A phenylalanine near the C-terminus marks this site on a STAS domain-containing protein from an unclassified Helicobacter. Its ring lies in a mostly helical surface, where leucines and isoleucines offer nonpolar packing and aspartates offer hydrogen bonds.

Target sequence: MEISTRLIENKAEILIIGVMNDYTEYLDMKNIIKSKIASDLGLVFYFVNSNSISSYILGYILKLKDIDKRNIDIIVSNAKLYNFLHSIDFDNFFDIKIKEYE

The starting binder was a nanobody: QVQLQESGGGLVQAGGSLRLSCAASGYTSSFPYTGWYRQAPGKEREFVAAILWGGTTYYADSVKGRFTISRDNAKNTVYLQMNSLKPEDTAVYYCAALDLGPNIQLYWGQGTQVTVSS

Predicted starting complex, target first:
Amino acid sequence: MEISTRLIENKAEILIIGVMNDYTEYLDMKNIIKSKIASDLGLVFYFVNSNSISSYILGYILKLKDIDKRNIDIIVSNAKLYNFLHSIDFDNFFDIKIKEYE
Amino acid sequence: QVQLQESGGGLVQAGGSLRLSCAASGYTSSFPYTGWYRQAPGKEREFVAAILWGGTTYYADSVKGRFTISRDNAKNTVYLQMNSLKPEDTAVYYCAALDLGPNIQLYWGQGTQVTVSS
């Protein structure tokens, strides 16, 4: 798994490449967001080349929205991952777009 | 094993009110969210409202201002207060809760019928 960040239109895009299956990867992402991204900046989670998202990451995204009151958008690279997020209602809580990654 | 049980459905005249309850049993862990859905005859199941663990709420546009979702953590129960009911609110109402355990999935209740007569 690789994580990178960039600033786009007053939002921080968090690009996540590959599968995030363990707690250590969740902690790494959490630390990046808490230490390197301003707390009032909107977040865009962009999942690339991933067939699944770990429950640690999903729970953290919900916490960021629900408790921290962050503006959060989600981009996924394929329809399979979009359909998974739809099956757990994330498209009712977040704007979710499909965008193929080059 | 998580079980969700809806109650509070029934027949009500247009303009009336009903309060639905969704009681959870099984595991004691908090769900990241619990929500209400409805399905009218011949239609797809549609989202109605949700409440997240921290209290954030969401509503379908068709019910905003008329329906209120709330939660009583001591009773492991989520409520849907439905006011200003219309005939088009007639449906089977289901509650659902997200489980972020080893198998990420929504648990569904059995449903409760709401019928709004004109």
């Amino acid at each position: 798994m690789e994580i990178s960040t960039r600033l786009i239109e007053n939002k921080a895009e968090i690009l996540i490449i590959g599968v995030m299956n363990d707690y250590t990867e969740y902690l790494d992402m959490k630390n990046i967001i808490k230490s390197k991204i301003a707390s009032d900046l909107g977040l865009v989670f962009y999942f690339v080349n991933s067939n699944s998202i770990s429950s640690y990451i999903l729970g953290y995204i919900l916490k960021l929205k629900d408790i921290d009151k962050r503006n959060i958008d989600i981009i996924v690279s394929n329809a399979k991952l979009y359909n998974f997020l739809h099956s757990i209602d994330f498209d009712n809580f977040f704007d979710i777009k499909i965008k193929e990654y080059e | 094993q998580v079980q969700l049980q809806e109650s509070g459905g029934g027949l009500v005249q247009a303009g009336g009110s009903l309060r639905l309850s969704c009681a959870a049993s099984g595991y004691t862990s908090s769900f990241p969210y619990t929500g209400w859905y409805r399905q009218a005859p011949g239609k797809e199941r549609e989202f109605v409202a949700a409440i997240l663990w921290g209290g954030t709420t969401y509503y379908a546009d068709s019910v905003k201002g008329r329906f209120t979702i709330s939660r009583d953590n001591a009773k492991n129960t989520v409520y849907l207060q439905m006011n200003s009911l219309k005939p088009e609110d007639t449906a089977v109402y289901y509650c659902a809760a997200l489980d972020l355990g080893p198998n990420i999935q929504l648990y569904w209740g059995q449903g409760t019928q709401v019928t709004v007569s004109s």

All structures and outcomes here were computed, and no experiment supports them. Residues are numbered sequentially along each chain, without an antibody numbering scheme.

At the start, the nanobody's CDR2 loop lay against the target's Asp66 and that phenylalanine, Phe93. CDR1 and the framework met target Asp89, while CDR3 covered target Ser55, Leu58, Phe84 and Ile88. Each candidate was made from the parent sequence, the best design up to that point, and compared with it. Replacements always refer to the binder.

## Candidate 1

The replacements were Leu52 to Tyr in CDR2, with Leu98 to Phe and Leu100 to Gly in CDR3. Leu52 had rested on target Asp66 and Phe93, Leu98 on target Ile88, and Leu100 on target Ser55 and Leu58.

The candidate was predicted to bind far worse, and no reliable pose emerged. The rings may have crowded spaces suited to leucine, while glycine removed a packing side chain.

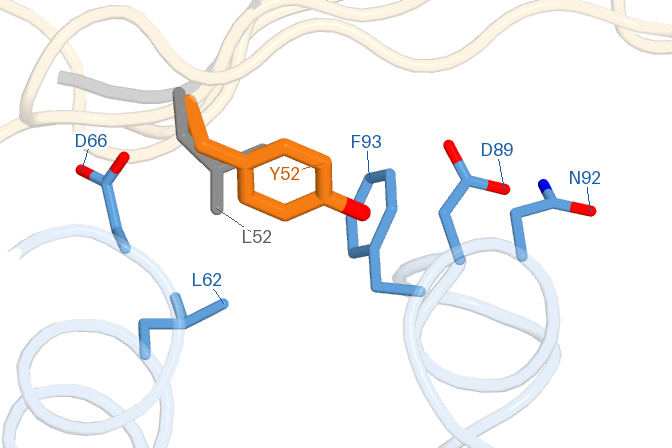
Leu52 to Tyr, laid onto the parent's pose near target Leu62, Asp66 and Phe93, with the old side chain gray, the new one orange and target residues blue. Throughout, dashed lines are the polar contacts of just the one model drawn; the description keeps to bonds found in a majority of the models.

## Candidate 2

This candidate combined Gly54 to Pro, Gly55 to Leu, Leu100 to Glu and Leu106 to Asp. The backbone of Gly54 had hydrogen-bonded to target Asp66, which Gly55 only grazed. Leu100 had lain on target Ser55 and Leu58, and Leu106 on target Ile88.

Predicted binding was far worse, with no dependable placement. Proline lacks a backbone NH to donate, and both new acids replaced nonpolar contacts; either could have contributed.

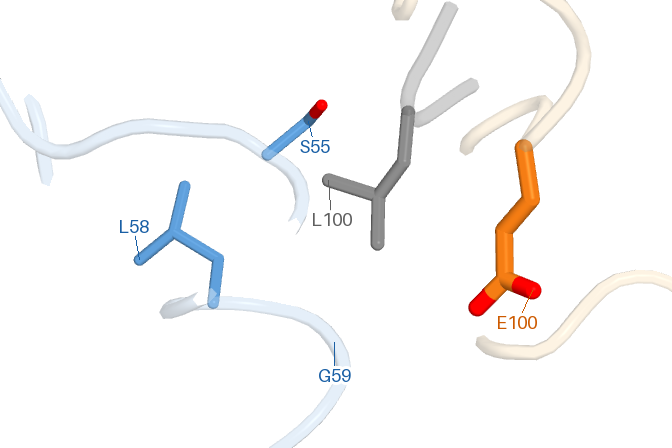
Leu100 to Glu, laid onto the parent's pose beside target Ser55, Leu58 and Gly59.

## Candidate 3

Tyr33 to Met in CDR1 came with Trp53 to Tyr, Ile104 to Val and Leu106 to Lys. Tyr33 had hydrogen-bonded to target Asp89 and the Ile88 backbone and leaned on Phe93. Trp53 had brushed target Asp66 and Ile67. Ile104 had covered target Ser55, Leu58, Phe84 and Ile88, the last shared with Leu106.

This combination was predicted to bind better and became the parent sequence. Lys106 formed a salt bridge with target Asp89 and a hydrogen bond to the Ser87 backbone. Met33 kept the packing on target Asp89 and Phe93, Val104 touched only target Ser55 and Phe84, and Tyr53 remained peripheral. The charge pair plausibly offset Tyr33's lost hydrogen bonds, although no replacement was tested alone.

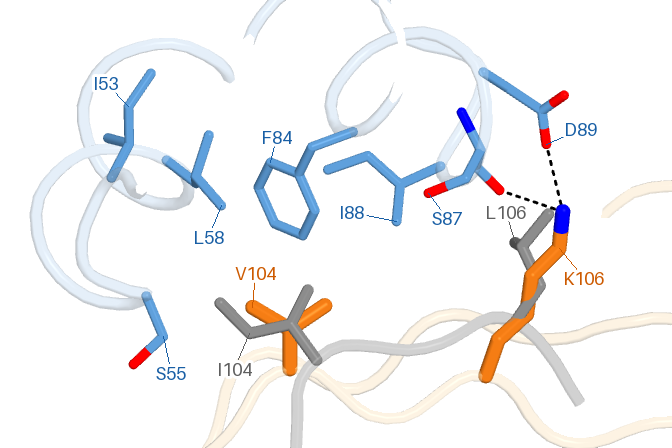
Ile104 to Val and Leu106 to Lys, with target Ser55, Phe84, Ser87, Ile88 and Asp89.

## Candidate 4

Next came Pro32 to Asp, Pro102 to Phe and Asn103 to Gly. The prolines had only skimmed target Leu62 and Ser55, respectively, and Asn103 had no lasting contact.

The predictions favored this candidate as a better binder, and all its replacements were carried forward. Asp32 and Phe102 stayed marginal, but the backbones of Gly103 and Leu100 now hydrogen-bonded to target Ser55, in place of Gly101. Binder Leu52 reached target Leu62, and binder Tyr53 reached target Ile67. Greater backbone freedom may have let the loops settle.

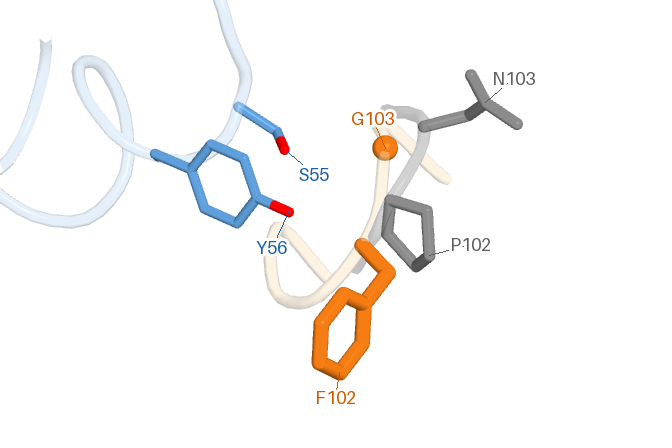
Pro102 to Phe and Asn103 to Gly beside target Ser55 and Tyr56.

## Candidate 5

Asp32 to Pro and Lys106 to Leu restored starting residues, alongside Met33 to Arg and Tyr53 to Arg. Asp32 had been near target Leu62, Met33 on target Asp89 and Phe93, and Tyr53 against target Asp66 and Ile67. Lys106 had bonded to target Ser87 and Asp89.

The result was predicted to bind far worse and lacked a credible pose. Because the starting design had docked with both restored residues, the arginines were the likelier obstacle, despite the nearby target aspartates.

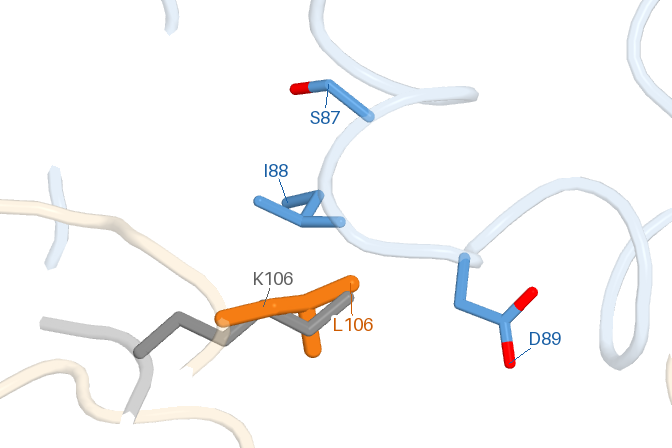
Lys106 to Leu near target Ser87, Ile88 and Asp89.

## Candidate 6

Here Tyr53 to Leu joined Gly55 to Glu and Leu100 to Val. Tyr53 had touched target Ile67 and bonded through its backbone to Asp66, which Gly55 barely reached. Leu100 had packed on target Leu58 and Gly59, its backbone bonded to Ser55.

Modelled binding was far worse. Leu53 kept the backbone bond but lost target Ile67, and Val100 made only glancing contacts. Shorter side chains probably loosened the fit, and Glu55 put a like charge near target Asp66.

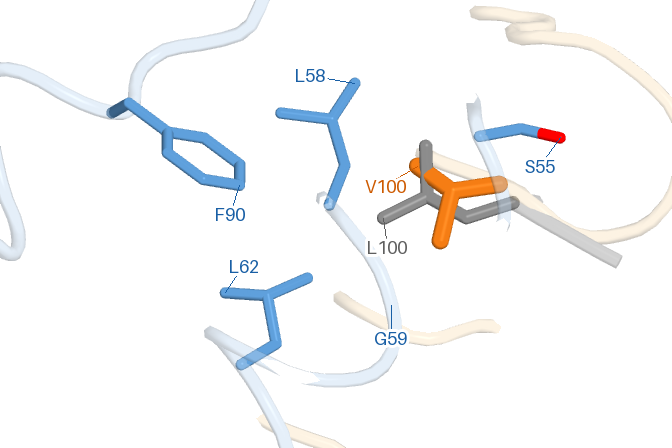
Leu100 to Val among target Ser55, Leu58, Gly59 and Leu62.

## Candidate 7

The sole replacement was Gly54 to Asn, at a CDR2 residue whose backbone hydrogen-bonded to target Asp66.

It was predicted to bind far worse. Asn54 kept that bond and added packing on target Ile67, but binder Leu52 lost target Leu62 and binder Leu100 lost target Gly59. Accommodating a side chain here may have shifted the nanobody.

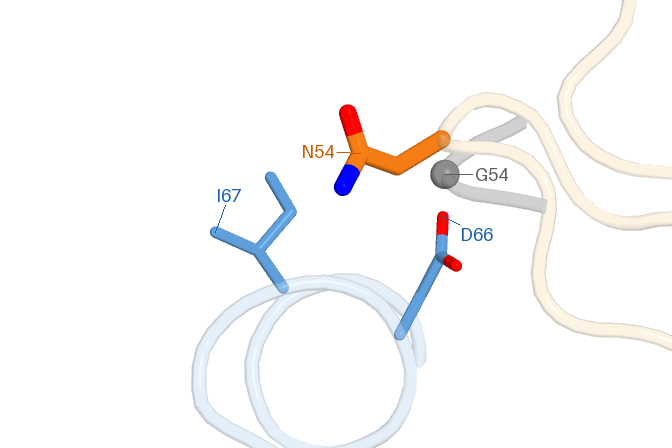
Gly54 to Asn beside target Asp66 and Ile67.

## Candidate 8

CDR2 received Leu52 to Pro, Gly54 to Met and Gly55 to Met. Leu52 had spanned target Leu62, Asp66 and Phe93, while Gly54 bonded to target Asp66 and Gly55 lay just beside it.

No convincing complex was found, and the candidate was predicted to bind far worse. Adding a proline while removing both glycines probably distorted the turn.

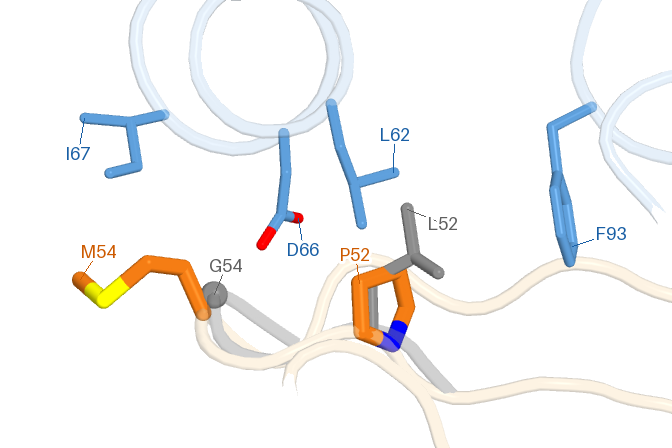
Leu52 to Pro and Gly54 to Met, with target Leu62, Asp66, Ile67 and Phe93.

## Candidate 9

Thr56 to Arg and Tyr58 to Met were combined with Gly103 to Leu and Lys106 to Asn. Thr56 had hydrogen-bonded to target Asp66 and Lys69, and Tyr58 had rested on target Phe93. Gly103 had bonded to target Ser55, and Lys106 to target Ser87 and Asp89.

This set was predicted to bind far worse, with no trustworthy pose. Polar anchors changed in both CDR2 and CDR3, so no single cause could be identified.

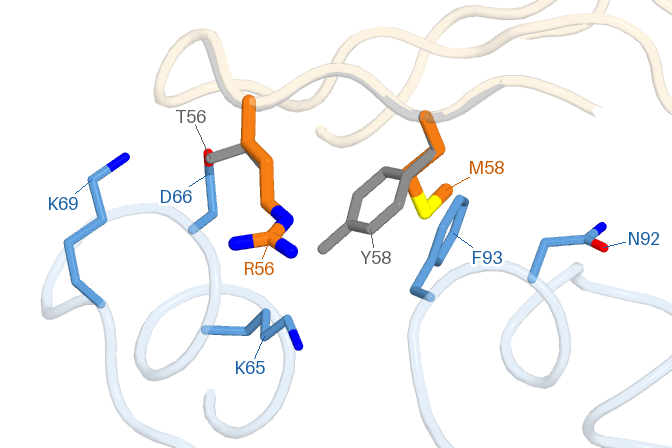
Thr56 to Arg and Tyr58 to Met, laid onto the parent's pose near target Asp66, Lys69 and Phe93.

## Candidate 10

The replacements were Tyr53 to Trp, Phe102 to Pro, Val104 to Leu and Lys106 to Leu. Tyr53 had met target Asp66 and Ile67. Phe102 had grazed target Ser55, Val104 had packed on it, and Lys106 had held target Ser87 and Asp89.

Binding was predicted to be far worse. Trp53 preserved the old contacts and Leu104 reached target Phe84 and Ile88, but Leu106 could not form the salt bridge. The backbone bonds to target Ser55 moved from binder Leu100 and Gly103 to Gly101 and Pro102. The added packing apparently did not repay these changes.

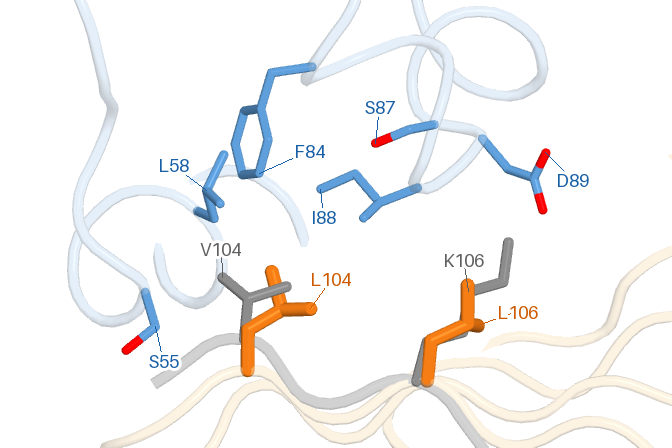
Val104 to Leu and Lys106 to Leu, with target Phe84, Ser87, Ile88 and Asp89.

## Candidate 11

Phe102 to Tyr added a hydroxyl to a CDR3 ring that had lightly touched target Ser55 and Tyr56.

Predicted binding was essentially unchanged, and the parent sequence stood. Tyr102 only brushed target Ser55, suggesting that the hydroxyl found no useful partner.

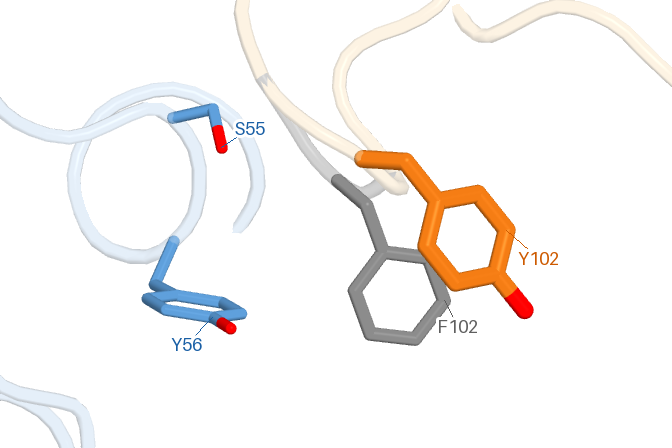
Phe102 to Tyr near target Ser55 and Tyr56.

## Candidate 12

Leu52 to Arg was tried alone, where the leucine had packed on target Leu62, Asp66 and Phe93.

The candidate was predicted to bind far worse and had no reliable pose. Although arginine can pair with aspartate, its length and charge probably suited this largely nonpolar space poorly.

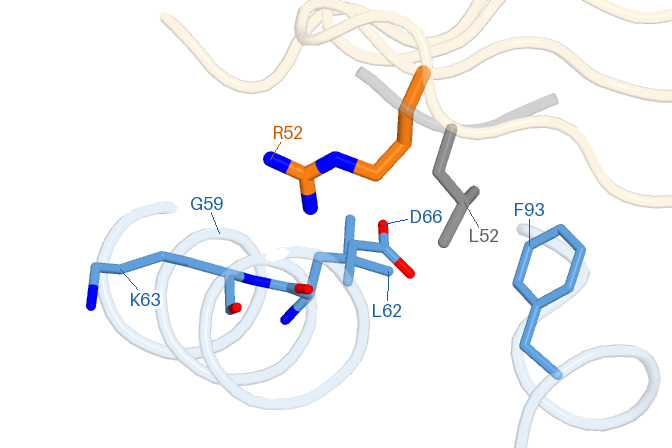
Leu52 to Arg among target Leu62, Lys63, Asp66 and Phe93.

## Candidate 13

CDR3 received Leu98 to Gly, Leu100 to Val and Gly101 to Asp. Leu98 had covered target Ile88, Leu100 had engaged target Ser55, Leu58 and Gly59, and Gly101 had skirted target Ser55 and Tyr56.

Far worse binding was predicted, without a settled pose. Trimming both leucines likely removed much of the loop's nonpolar contact, though the new charge may also have mattered.

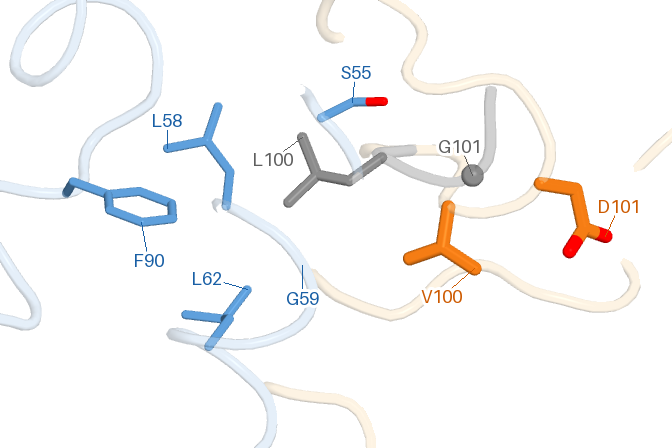
Leu100 to Val and Gly101 to Asp, laid onto the parent's pose near target Ser55, Leu58 and Gly59.

## Candidate 14

Thr56 to Gly accompanied Phe102 to His and Val104 to Trp. Thr56 had bonded to target Asp66 and Lys69, while Phe102 grazed target Ser55 and Val104 packed on it.

This candidate was predicted to bind far worse. Trp104 spread across target Ile53, Ser54, Ser55, Leu58, Phe84 and Ile88, but His102 made no steady contact and Gly56 kept only a backbone bond to target Asp66. Binder Lys106 also lost target Ser87. The lost hydrogen bonds may have outweighed the broader packing.

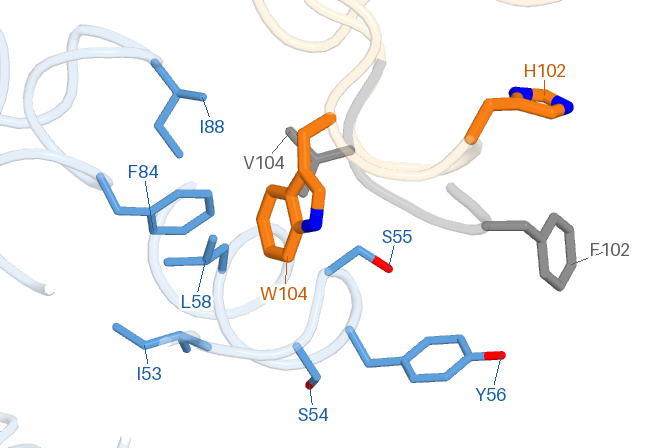
Val104 to Trp and Phe102 to His, with target Ile53, Ser55, Leu58, Phe84 and Ile88.

## Candidate 15

Gly54 to Ser placed a small hydroxyl side chain where only the backbone had bonded to target Asp66.

The replacement was predicted to bind worse. Ser54 made additional hydrogen bonds to target Asp66, but binder Thr56 lost some of its own, and binder Leu52 left target Leu62. As with asparagine, a local gain seemed to come at the neighbors' expense.

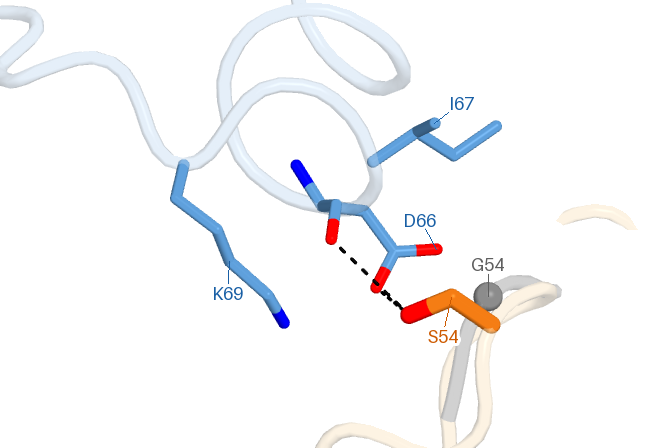
Gly54 to Ser beside target Asp66, Ile67 and Lys69.

## Candidate 16

Leu52 to Ile moved the branch point of the side chain lying on target Leu62, Asp66 and Phe93.

Even this isomer was predicted to bind worse. Ile52 retained target Asp66 and Phe93 but missed Leu62, and binder Tyr53, Thr56 and Leu100 each lost contact with a target partner. Shape therefore appeared to matter here as well as hydrophobicity.

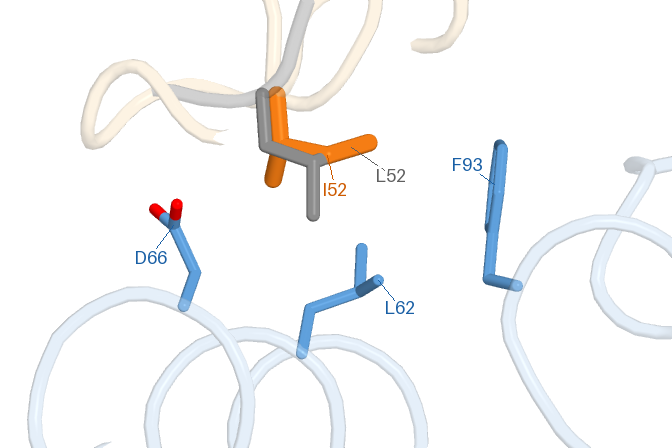
Leu52 to Ile with target Leu62, Asp66 and Phe93.

## Candidate 17

Tyr58 to Asn exchanged a CDR2 ring, which had packed on target Phe93, for a small amide.

The candidate was predicted to bind better and became the parent sequence. Asn58 still touched target Phe93 and added a hydrogen bond to the Asn92 backbone. Binder Tyr37 now bonded to target Asn92, Thr56 reached target Phe93, and Leu98 reached target Phe90, although contacts with target Ile67 and Lys69 lapsed. The smaller residue probably allowed a closer approach around target Phe93.

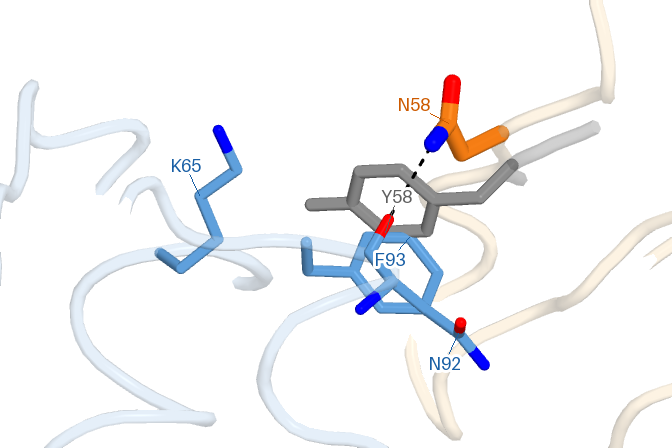
Tyr58 to Asn near target Lys65, Asn92 and Phe93.

## Candidate 18

Leu52 to Val, Gly55 to Arg, Thr56 to Gln and Leu98 to Met were made together. Leu52 and Thr56 had both packed on target Asp66 and Phe93, with Thr56 also hydrogen-bonded to the aspartate. Gly55 had been near target Asp66, and Leu98 on target Ile88 and Phe90.

The prediction was for far worse binding, with no dependable pose. Valine shared isoleucine's early branching and glutamine outgrew threonine, but their effects could not be separated from the rest.

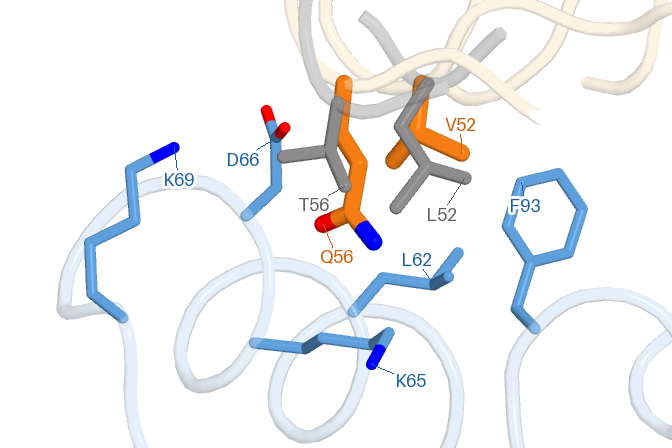
Thr56 to Gln and Leu52 to Val, with target Leu62, Asp66, Lys69 and Phe93.

## What the target favored

Candidate 17 was the best design, with a confidently modelled interface and far better predicted binding than the start. It retained the replacements of candidates 3 and 4.

Final sequence: QVQLQESGGGLVQAGGSLRLSCAASGYTSSFDMTGWYRQAPGKEREFVAAILYGGTTNYADSVKGRFTISRDNAKNTVYLQMNSLKPEDTAVYYCAALDLGFGVQKYWGQGTQVTVSS

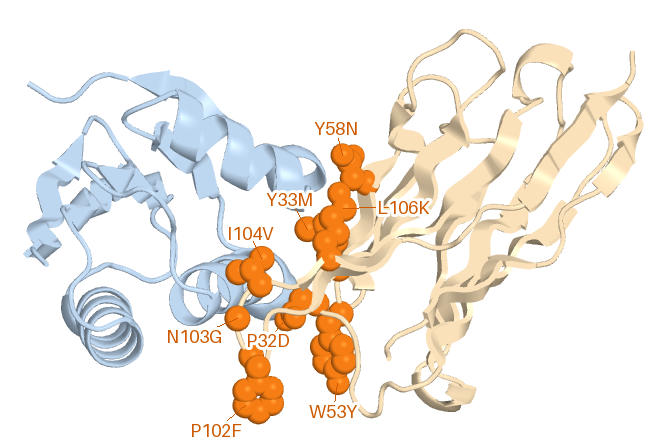
The final complex, with the target pale blue, the binder pale orange and side chains that differ from the start as orange spheres.

The predictions favored a close enclosure of target Phe93 by binder Met33, Ala50, Leu52, Thr56 and Asn58. Position 52 preferred leucine, and position 58 did better with a small amide that could bond to the backbone of target Asn92. Target Asp66 was best served by the bare backbone of binder Gly54 and the short hydroxyl side chain of Thr56.

Target Asp89 paired with binder Lys106 and framework Tyr37, while the target's Leu58, Phe84, Ile88 and Phe90 suited the aliphatic side chains of binder Leu98, Leu100 and Val104. Those preferences were less certain, since Tyr37 was never varied and the others changed only in groups. Binder position 102 accepted phenylalanine or tyrosine.

The predictions argued against side chains at binder position 54, charge or altered branching at 52, and combinations that shortened the CDR3 leucines or removed Thr56 or Lys106. New contacts were a poor bargain when they displaced those of neighboring residues.